The target was an SRPBCC family protein from an Actinomycetes bacterium.

Target sequence: MTRVQRRRVVNASQAQVWETAGDLRRLSRWWPRVVRVESIDASGFTEVLRTDRGRNLRADHVLEEVDPGRLWRARQTLDDGPFASIFALSVKWVALEPAADGSTAVTVGIERRLRGRARLGGLLLRRAVRRQVSEALDALVASLATDR

Starting antibody Fv, numbered sequentially along each chain: VH: QVQLTESGPGLVAPSQSLSITCTVSGFSLDEPGDHWVRQPPGKGLEWLVVIYEGGSAIYNSALKSRLSISKDNSKSQVFLKMNSLQTDDTAMYYCARERGRNYWGQGTTLTVSS VL: DIELTQSPATLSVTPGDSVSLSCRASQSEGDNFHWYQQKSHESPRLLIKYLSSRASGIPSRFSGSGSGTDFTLSINSVETEDFGMYFCQQASPFQVTFGGGTKLEIK

Predicted starting complex, target first:
């Protein structure tokens, strides 16, 4: 089980942050490797991911929590896809809280658990998840600075 | 296999409140939101609300002032309340889970009549 | 808020006919359109998800298409079991809306 989250206070209102962080169509602007998001509805969405080798993969998600302006959490559907042999669990979330002087605390998180023989890569998973969370949060914060 | 069962009062007088329960049985690896939908006799479907596993909810904006929803995860139950009932609230009330887990209950009839 | 307008309200056909049911959205929302069937005295059943993908167990005579604000459910060679109500649905993370429905009935 690897669960990592990072928190950053940004000088933007919660509504301003949510315009990007809460719009799943904009996930490709700041979440690593996401080329686009398709099939968005009240119950889930599909990410199109580009691997290091230039291949596109589809990752289906179920929304487990949506609190507009504040939070979303999604669990990746692992049934019989390429990720099912690697992960027993894959969850990610974005949460916003008010902070001092009209600023916003932004949390980005990922939780993953490896399956079967893939569990031997636990230390590598932890490092990769830490990198992904940090990259996503940095890119989100950078996107907010550019919009201003 | 997930099953959904609605239960409610059946007949309610105008200006009173509705309370209906959705009982969820079975196991699912995914945690999708639970939706409520109603259907007046001979008419179409109207979405009311979704409540998510964590307790947040999104309401139909036209009905939001009269609706509230809560859940008890330890009992696998979802509770829908609607205030200030009128005769045009007469309908079949369904709970449902959608997207690749398309499960609907059989519905429960509410009649609002003097 | 998004409005969905289905037409026609009623469609009378003979078994074996091919038909198309229309749904028009008040604004474009991408591929988050779904189609449901409801037979008499039954709960709704998902037919088509995301414009054109058949739900599990749905016969190939059902197909969906559309773009922009205009969407169509097609039934090739209607069978007697297909009579009933058909609803389109738009389902975003913040709003779920159904169309008014089309009744498919025997001529």
């Amino acid at each position: 089980m690897t669960r990592v989250q990072r928190r950053r206070v940004v000088n933007a209102s919660q509504a301003q942050v949510w315009e990007t962080a809460g719009d799943l169509r904009r996930l490709s602007r700041w979440w690593p490797r996401v080329v686009r998001v398709e099939s968005i509805d009240a119950s889930g969405f599909t990410e199109v991911l580009r691997t290091d080798r230039g291949r596109n993969l589809r990752a289906d998600h179920v929304l487990e929590e949506v609190d507009p302006g504040r939070l979303w959490r999604a669990r990746q559907t692992l049934d019989d896809g390429p990720f099912a042999s690697i992960f027993a669990l894959s969850v990610k979330w974005v949460a916003l809280e008010p902070a001092a002087d009209g600023s916003t605390a932004v949390t980005v998180g990922i939780e993953r658990r490896l399956r079967g023989r893939a569990r031997l890569g636990g230390l590598l998973l932890r490092r990769a998840v830490r990198r992904q969370v940090s990259e996503a949060l940095d890119a989100l914060v950078a996107s907010l600075a550019t919009d201003r | 296999q997930v099953q959904l069962t609605e239960s409610g009062p059946g007949l309610v007088a105008p200006s009173q409140s509705l309370s209906i329960t959705c009982t969820v049985s079975g196991f699912s690896l995914d945690e999708p939101g639970d939706h409520w939908v109603r259907q007046p006799p001979g008419k179409g479907l109207e979405w009311l609300v979704v409540i998510y596993e964590g307790g947040s909810a999104i309401y139909n904006s036209a009905l939001k002032s009269r609706l509230s929803i809560s859940k008890d995860n330890s009992k696998s139950q979802v509770f829908l309340k609607m205030n200030s009932l009128q005769t045009d609230d007469t309908a079949m009330y369904y709970c449902a889970r959608e997207r690749g887990r398309n499960y609907w209950g059989q519905g429960t009839t509410l009649t609002v009549s003097s | 808020d998004i409005e969905l307008t289905q037409s026609p309200a009623t469609l009378s056909v003979t078994p074996g006919d091919s038909v198309s049911l229309s749904c028009r959205a008040s604004q474009s929302e991408g591929d988050n359109f779904h189609w449901y069937q409801q037979k008499s005295h039954e709960s709704p059943r998902l037919l088509i998800k995301y414009l054109s993908s058949r739900a599990s167990g749905i016969p190939s005579r059902f197909s969906g298409s559309g773009s922009g604000t205009d969407f169509t459910l097609s039934i090739n060679s209607v069978e007697t079991e297909d009579f009933g109500m058909y609803f389109c649905q738009q389902a975003s993370p913040f709003q779920v809306t159904f169309g008014g429905g089309t009744k498919l009935e025997i001529k």

All structures and binding effects described here were predicted by computation, and none was measured in a laboratory.

The first step was heavy E53S, in CDR-H2. Glu53 had formed a salt bridge with target Arg73 and a backbone hydrogen bond with target Glu64. Computed binding went up, and the change was carried forward. Ser53 only grazed Glu64, and heavy Asp30 came near target Asp79, so the contacts did not explain the gain. Removing a negative charge near the acidic Glu64 and Glu65 may have been worth more than the salt bridge.

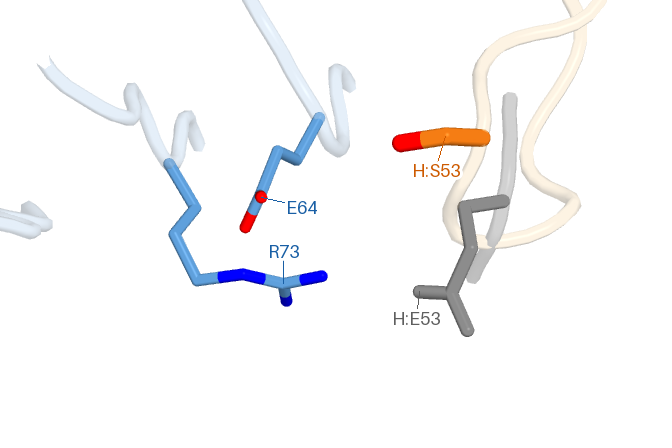
Heavy E53S is shown with target Glu64 and Arg73, with the old side chain in gray, the new one in orange and target residues in blue. Here and below, any dashes link polar atoms that lie close in one sampled model; a bond that most other predictions lack is treated as absent in the text.

Step two, light D31Y in CDR-L1, replaced an aspartate that hydrogen-bonded to the backbone of target Ser39. Computed binding held about level, and the parent sequence stayed. Tyr31 lay against target Arg25 and Ile40, apparently trading a polar contact for packing of similar value.

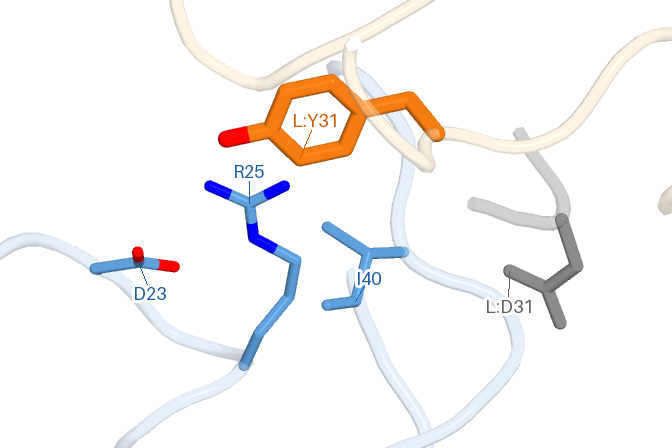
Light D31Y is shown near target Asp23, Arg25 and Ile40, with the old binder laid onto the new pose.

Heavy R99Y came next, in CDR-H3. Arg99 had made a salt bridge with target Asp41, hydrogen-bonded to Thr46 and the backbones of Ser39 and Phe45, and rested against Ser43, Gly44 and Phe45. The change was predicted to diminish binding sharply and was dropped. Tyr99 found no stable contact. Heavy Arg101 took up a salt bridge with Asp41, but that charge pair seemed a poor substitute for the whole network.

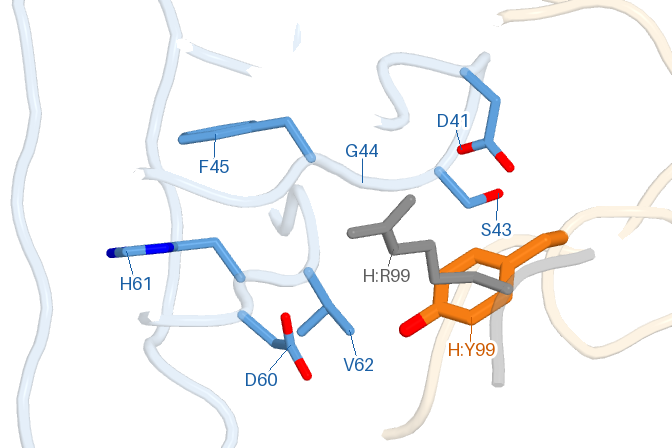
Heavy R99Y is shown with target Asp41, Ser43, Gly44, Phe45, Asp60, His61 and Val62.

In step four, heavy G33L added a side chain in CDR-H1, where glycine had just brushed target Ser43. The variant was inferior by the score and was set aside. Leu33 packed against Ser43, heavy Glu31 paired with target Arg75, and heavy Pro32 reached target Val62, while heavy Ser56 lost its packing on target Glu65. The added bulk may have shifted the neighboring loops at a cost the new contacts did not repay.

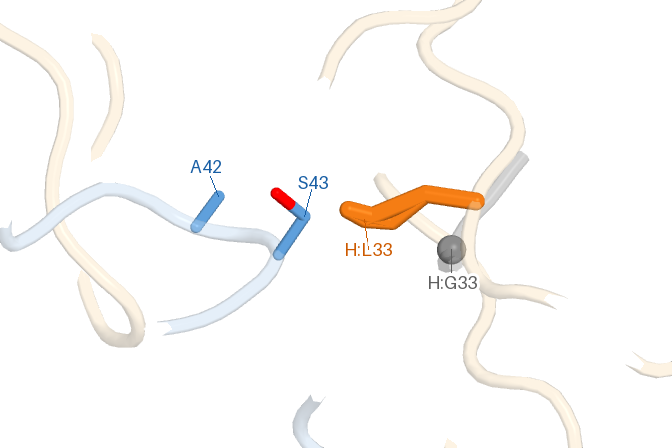
Heavy G33L is shown beside target Ala42 and Ser43.

Light S92L, in CDR-L3, replaced a serine in only faint contact with target Asp41 and Ala42. Predicted binding was essentially unchanged, so the parent sequence was retained. Leu92 touched the same two residues just as lightly, suggesting that the larger hydrophobic side chain found nothing to fill.

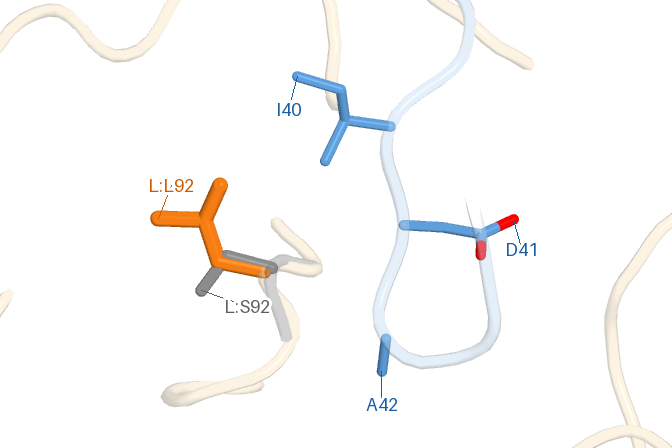
Light S92L is shown with target Ile40, Asp41 and Ala42.

Step six was light N32Y, at a CDR-L1 asparagine that skimmed target Ile40. The variant was predicted to bind about as well as the parent sequence and was not adopted. Tyr32 hydrogen-bonded to target Arg25 and packed against both Arg25 and Ile40, while heavy Glu98 lost contact with target Asp41. As with tyrosine at light 31, covering this patch appeared to bring little net benefit.

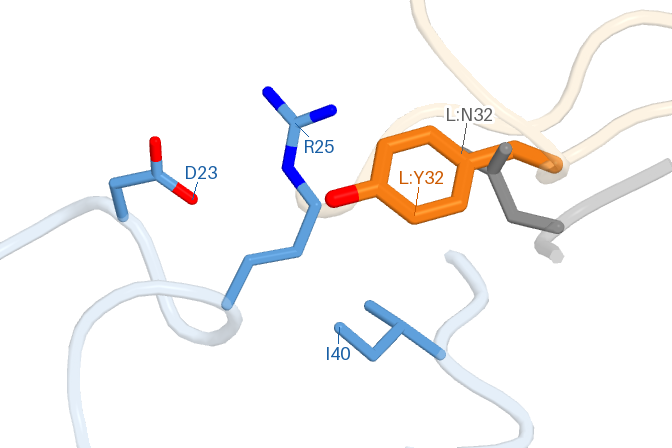
Light N32Y is shown near target Asp23, Arg25 and Ile40.

Heavy I58Y altered a CDR-H2 residue that sat against target Val66 and Pro68. Computed binding went down, and isoleucine was kept. Tyr58 still reached Pro68 but no longer Val66, although heavy Ser53 gained a backbone hydrogen bond with target Glu64. A compact, branched side chain probably fitted this hydrophobic pair better than a long, flat one.

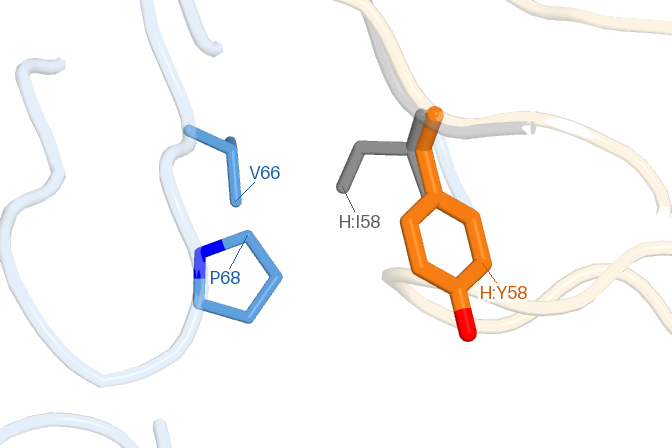
Heavy I58Y is shown with target Val66 and Pro68.

Step eight made light Y50R in CDR-L2. Tyr50 had packed against target Ser39 and Asp41 and hydrogen-bonded to Asp41. This variant was predicted to bind worse and went no further. Arg50 packed against Ser39 and hydrogen-bonded to it, but formed no salt bridge with Asp41. The tyrosine ring and hydroxyl seemed better placed for that aspartate, which already had a positive partner in heavy Arg99.

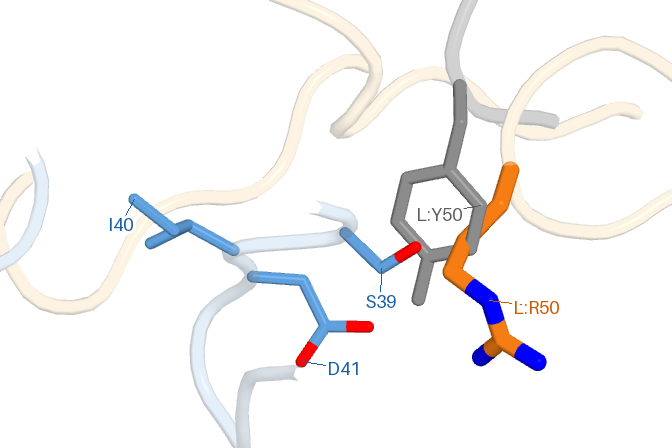
Light Y50R is shown with target Ser39, Ile40 and Asp41.

Heavy R99N returned to the arginine that paired with target Asp41 and bonded to Ser39, Phe45 and Thr46. The change was predicted to diminish binding, and the parent sequence stood. Like tyrosine, asparagine held no lasting contact with the target. With both an aromatic and a small polar replacement falling short, the position likely depended on arginine's combination of reach, charge and multiple hydrogen-bond donors.

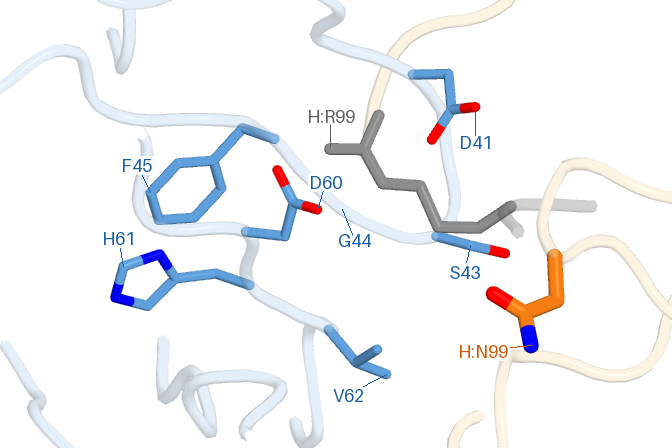
Heavy R99N is shown with target Asp41, Ser43, Gly44, Phe45, Asp60, His61 and Val62.

In step ten, light F94P replaced a CDR-L3 ring nestled against target Trp18, Gly22, Val66 and Pro68. Computed binding went down steeply, and the change was discarded. Pro94 made no persistent contact, and light Pro93 moved from target Ile40 and Leu63 to Ala42. The likely costs were an uncovered hydrophobic patch and a loop reshaped by two consecutive prolines.

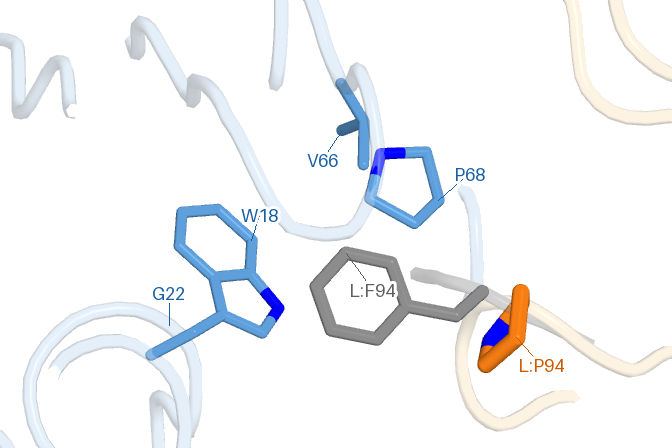
Light F94P is shown with target Trp18, Gly22, Val66 and Pro68.

Heavy G54R followed, at a CDR-H2 glycine whose one contact was a backbone hydrogen bond with target Glu64. The change was predicted to boost binding and joined E53S in the parent sequence. Arg54 kept that bond, packed along target Glu64, Glu65 and Arg73, and formed a salt bridge with Glu65. The added packing and charge pairing on this acidic strand presumably outweighed any repulsion from Arg73.

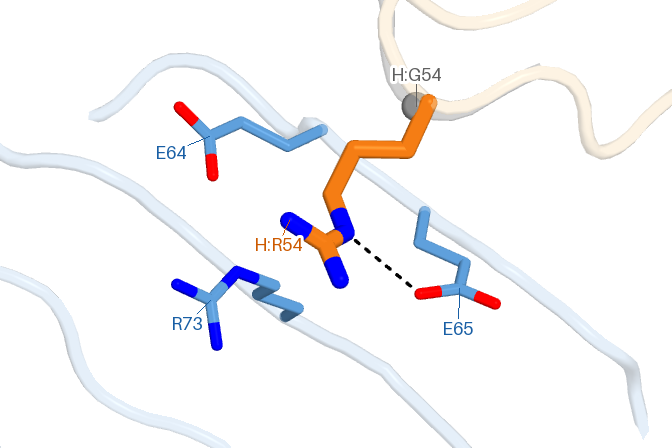
Heavy G54R is shown with target Glu64, Glu65 and Arg73.

Step twelve, heavy R54D, reversed the charge of the residue now paired with target Glu65 and lying along Glu64 and Arg73. The result was far inferior by the score, so arginine stayed. Asp54 preserved the backbone bond with Glu64 but set a negative charge against Glu65, and heavy Tyr52 lost its packing on that glutamate. Because glycine, arginine and aspartate all made the backbone bond, their differences pointed to the side chain, most plausibly its charge and reach.

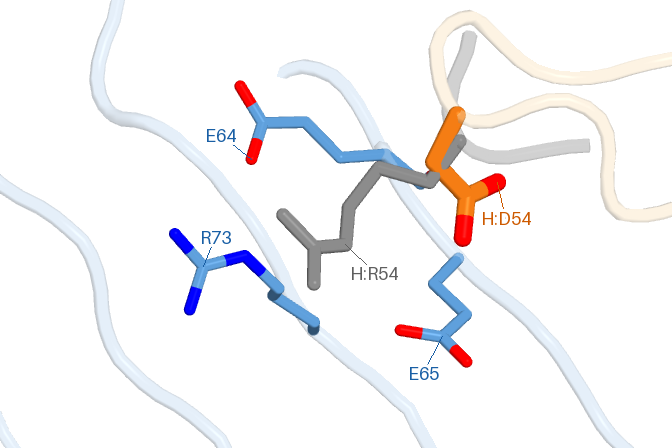
Heavy R54D is shown with target Glu64, Glu65 and Arg73.

Heavy Y52P took out a CDR-H2 tyrosine that lay along target Leu63 through Val66 and hydrogen-bonded to the backbone of Ala42. The variant was predicted to bind much worse and was not kept. Pro52 had only glancing contact with Leu63, Glu64 and Glu65. Heavy Arg54 switched its salt bridge from Glu65 to Glu64, and heavy Ser56 lost its hydrogen bond to the backbone of target Val66. Proline probably both removed a broad contact and disturbed the rest of the loop.

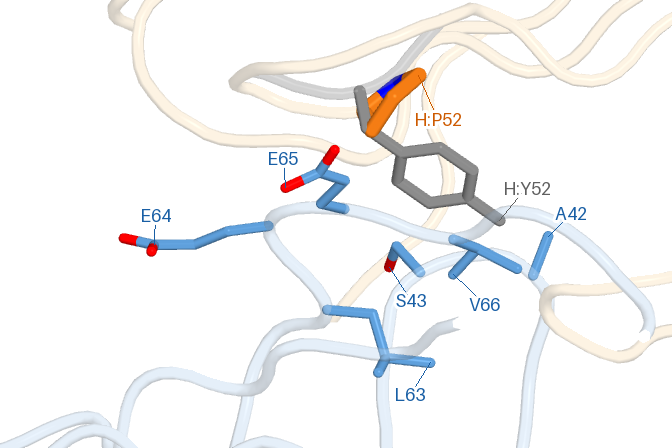
Heavy Y52P is shown with target Ala42, Ser43, Leu63, Glu64, Glu65 and Val66.

Step fourteen was light P93E, at a CDR-L3 proline resting on target Ile40 and Leu63. Computed binding scarcely moved, and the parent sequence was left as it was. Glu93 did not settle on the target, and light Phe94 lost contact with target Trp18 and Pro68. Meanwhile, light Asn32 packed against target Ile40 and Asp41 and hydrogen-bonded to the Ile40 backbone, which may have offset the losses.

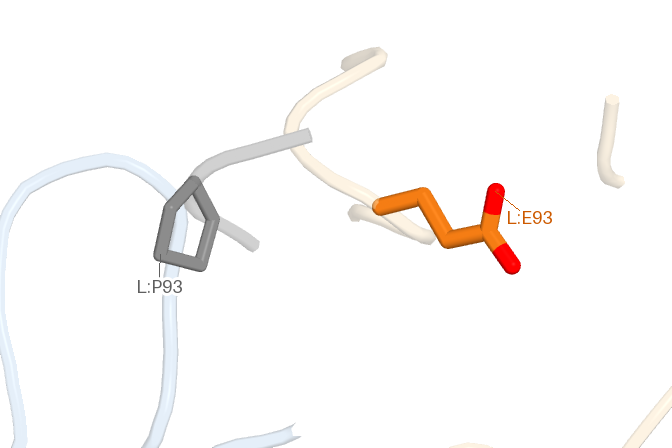
Light P93E is shown with the old binder laid onto the new pose and no target residue close enough to draw.

The best design overall carried heavy E53S/G54R. It was predicted to bind far better than the starting antibody, and its interface was modelled with confidence.

Final sequence: VH: QVQLTESGPGLVAPSQSLSITCTVSGFSLDEPGDHWVRQPPGKGLEWLVVIYSRGSAIYNSALKSRLSISKDNSKSQVFLKMNSLQTDDTAMYYCARERGRNYWGQGTTLTVSS VL: DIELTQSPATLSVTPGDSVSLSCRASQSEGDNFHWYQQKSHESPRLLIKYLSSRASGIPSRFSGSGSGTDFTLSINSVETEDFGMYFCQQASPFQVTFGGGTKLEIK

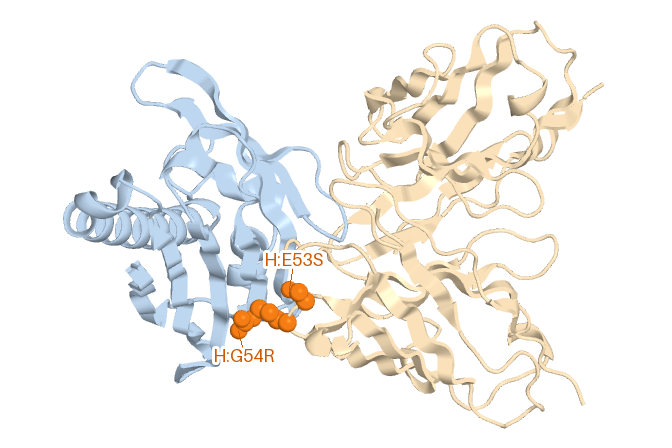
The whole final complex is shown with the target in pale blue, the binder in pale orange and the side chains that differ from the start as orange spheres.

Taken together, the predictions favored a binder that engaged three parts of this target. On the loop around Asp41, they favored arginine at heavy 99 for its salt bridge and hydrogen bonds, supported by tyrosine at light 50. Along the strand from Leu63 to Val66, they favored tyrosine at heavy 52, a small neutral serine at heavy 53, and a long, positive arginine at heavy 54 to meet Glu65. On the hydrophobic patch of Trp18, Val66 and Pro68, they favored phenylalanine at light 94 and a branched isoleucine at heavy 58.

The predictions argued against acidic side chains at heavy 53 and 54, proline at heavy 52 or light 94, and bulk in place of heavy Gly33. They also disfavored tyrosine at heavy 58, arginine at light 50, and both replacements tried for heavy Arg99. Light 31, 32, 92 and 93 each tolerated the one change tested, but added contact with target Arg25 and Ile40 brought no clear gain in computed binding.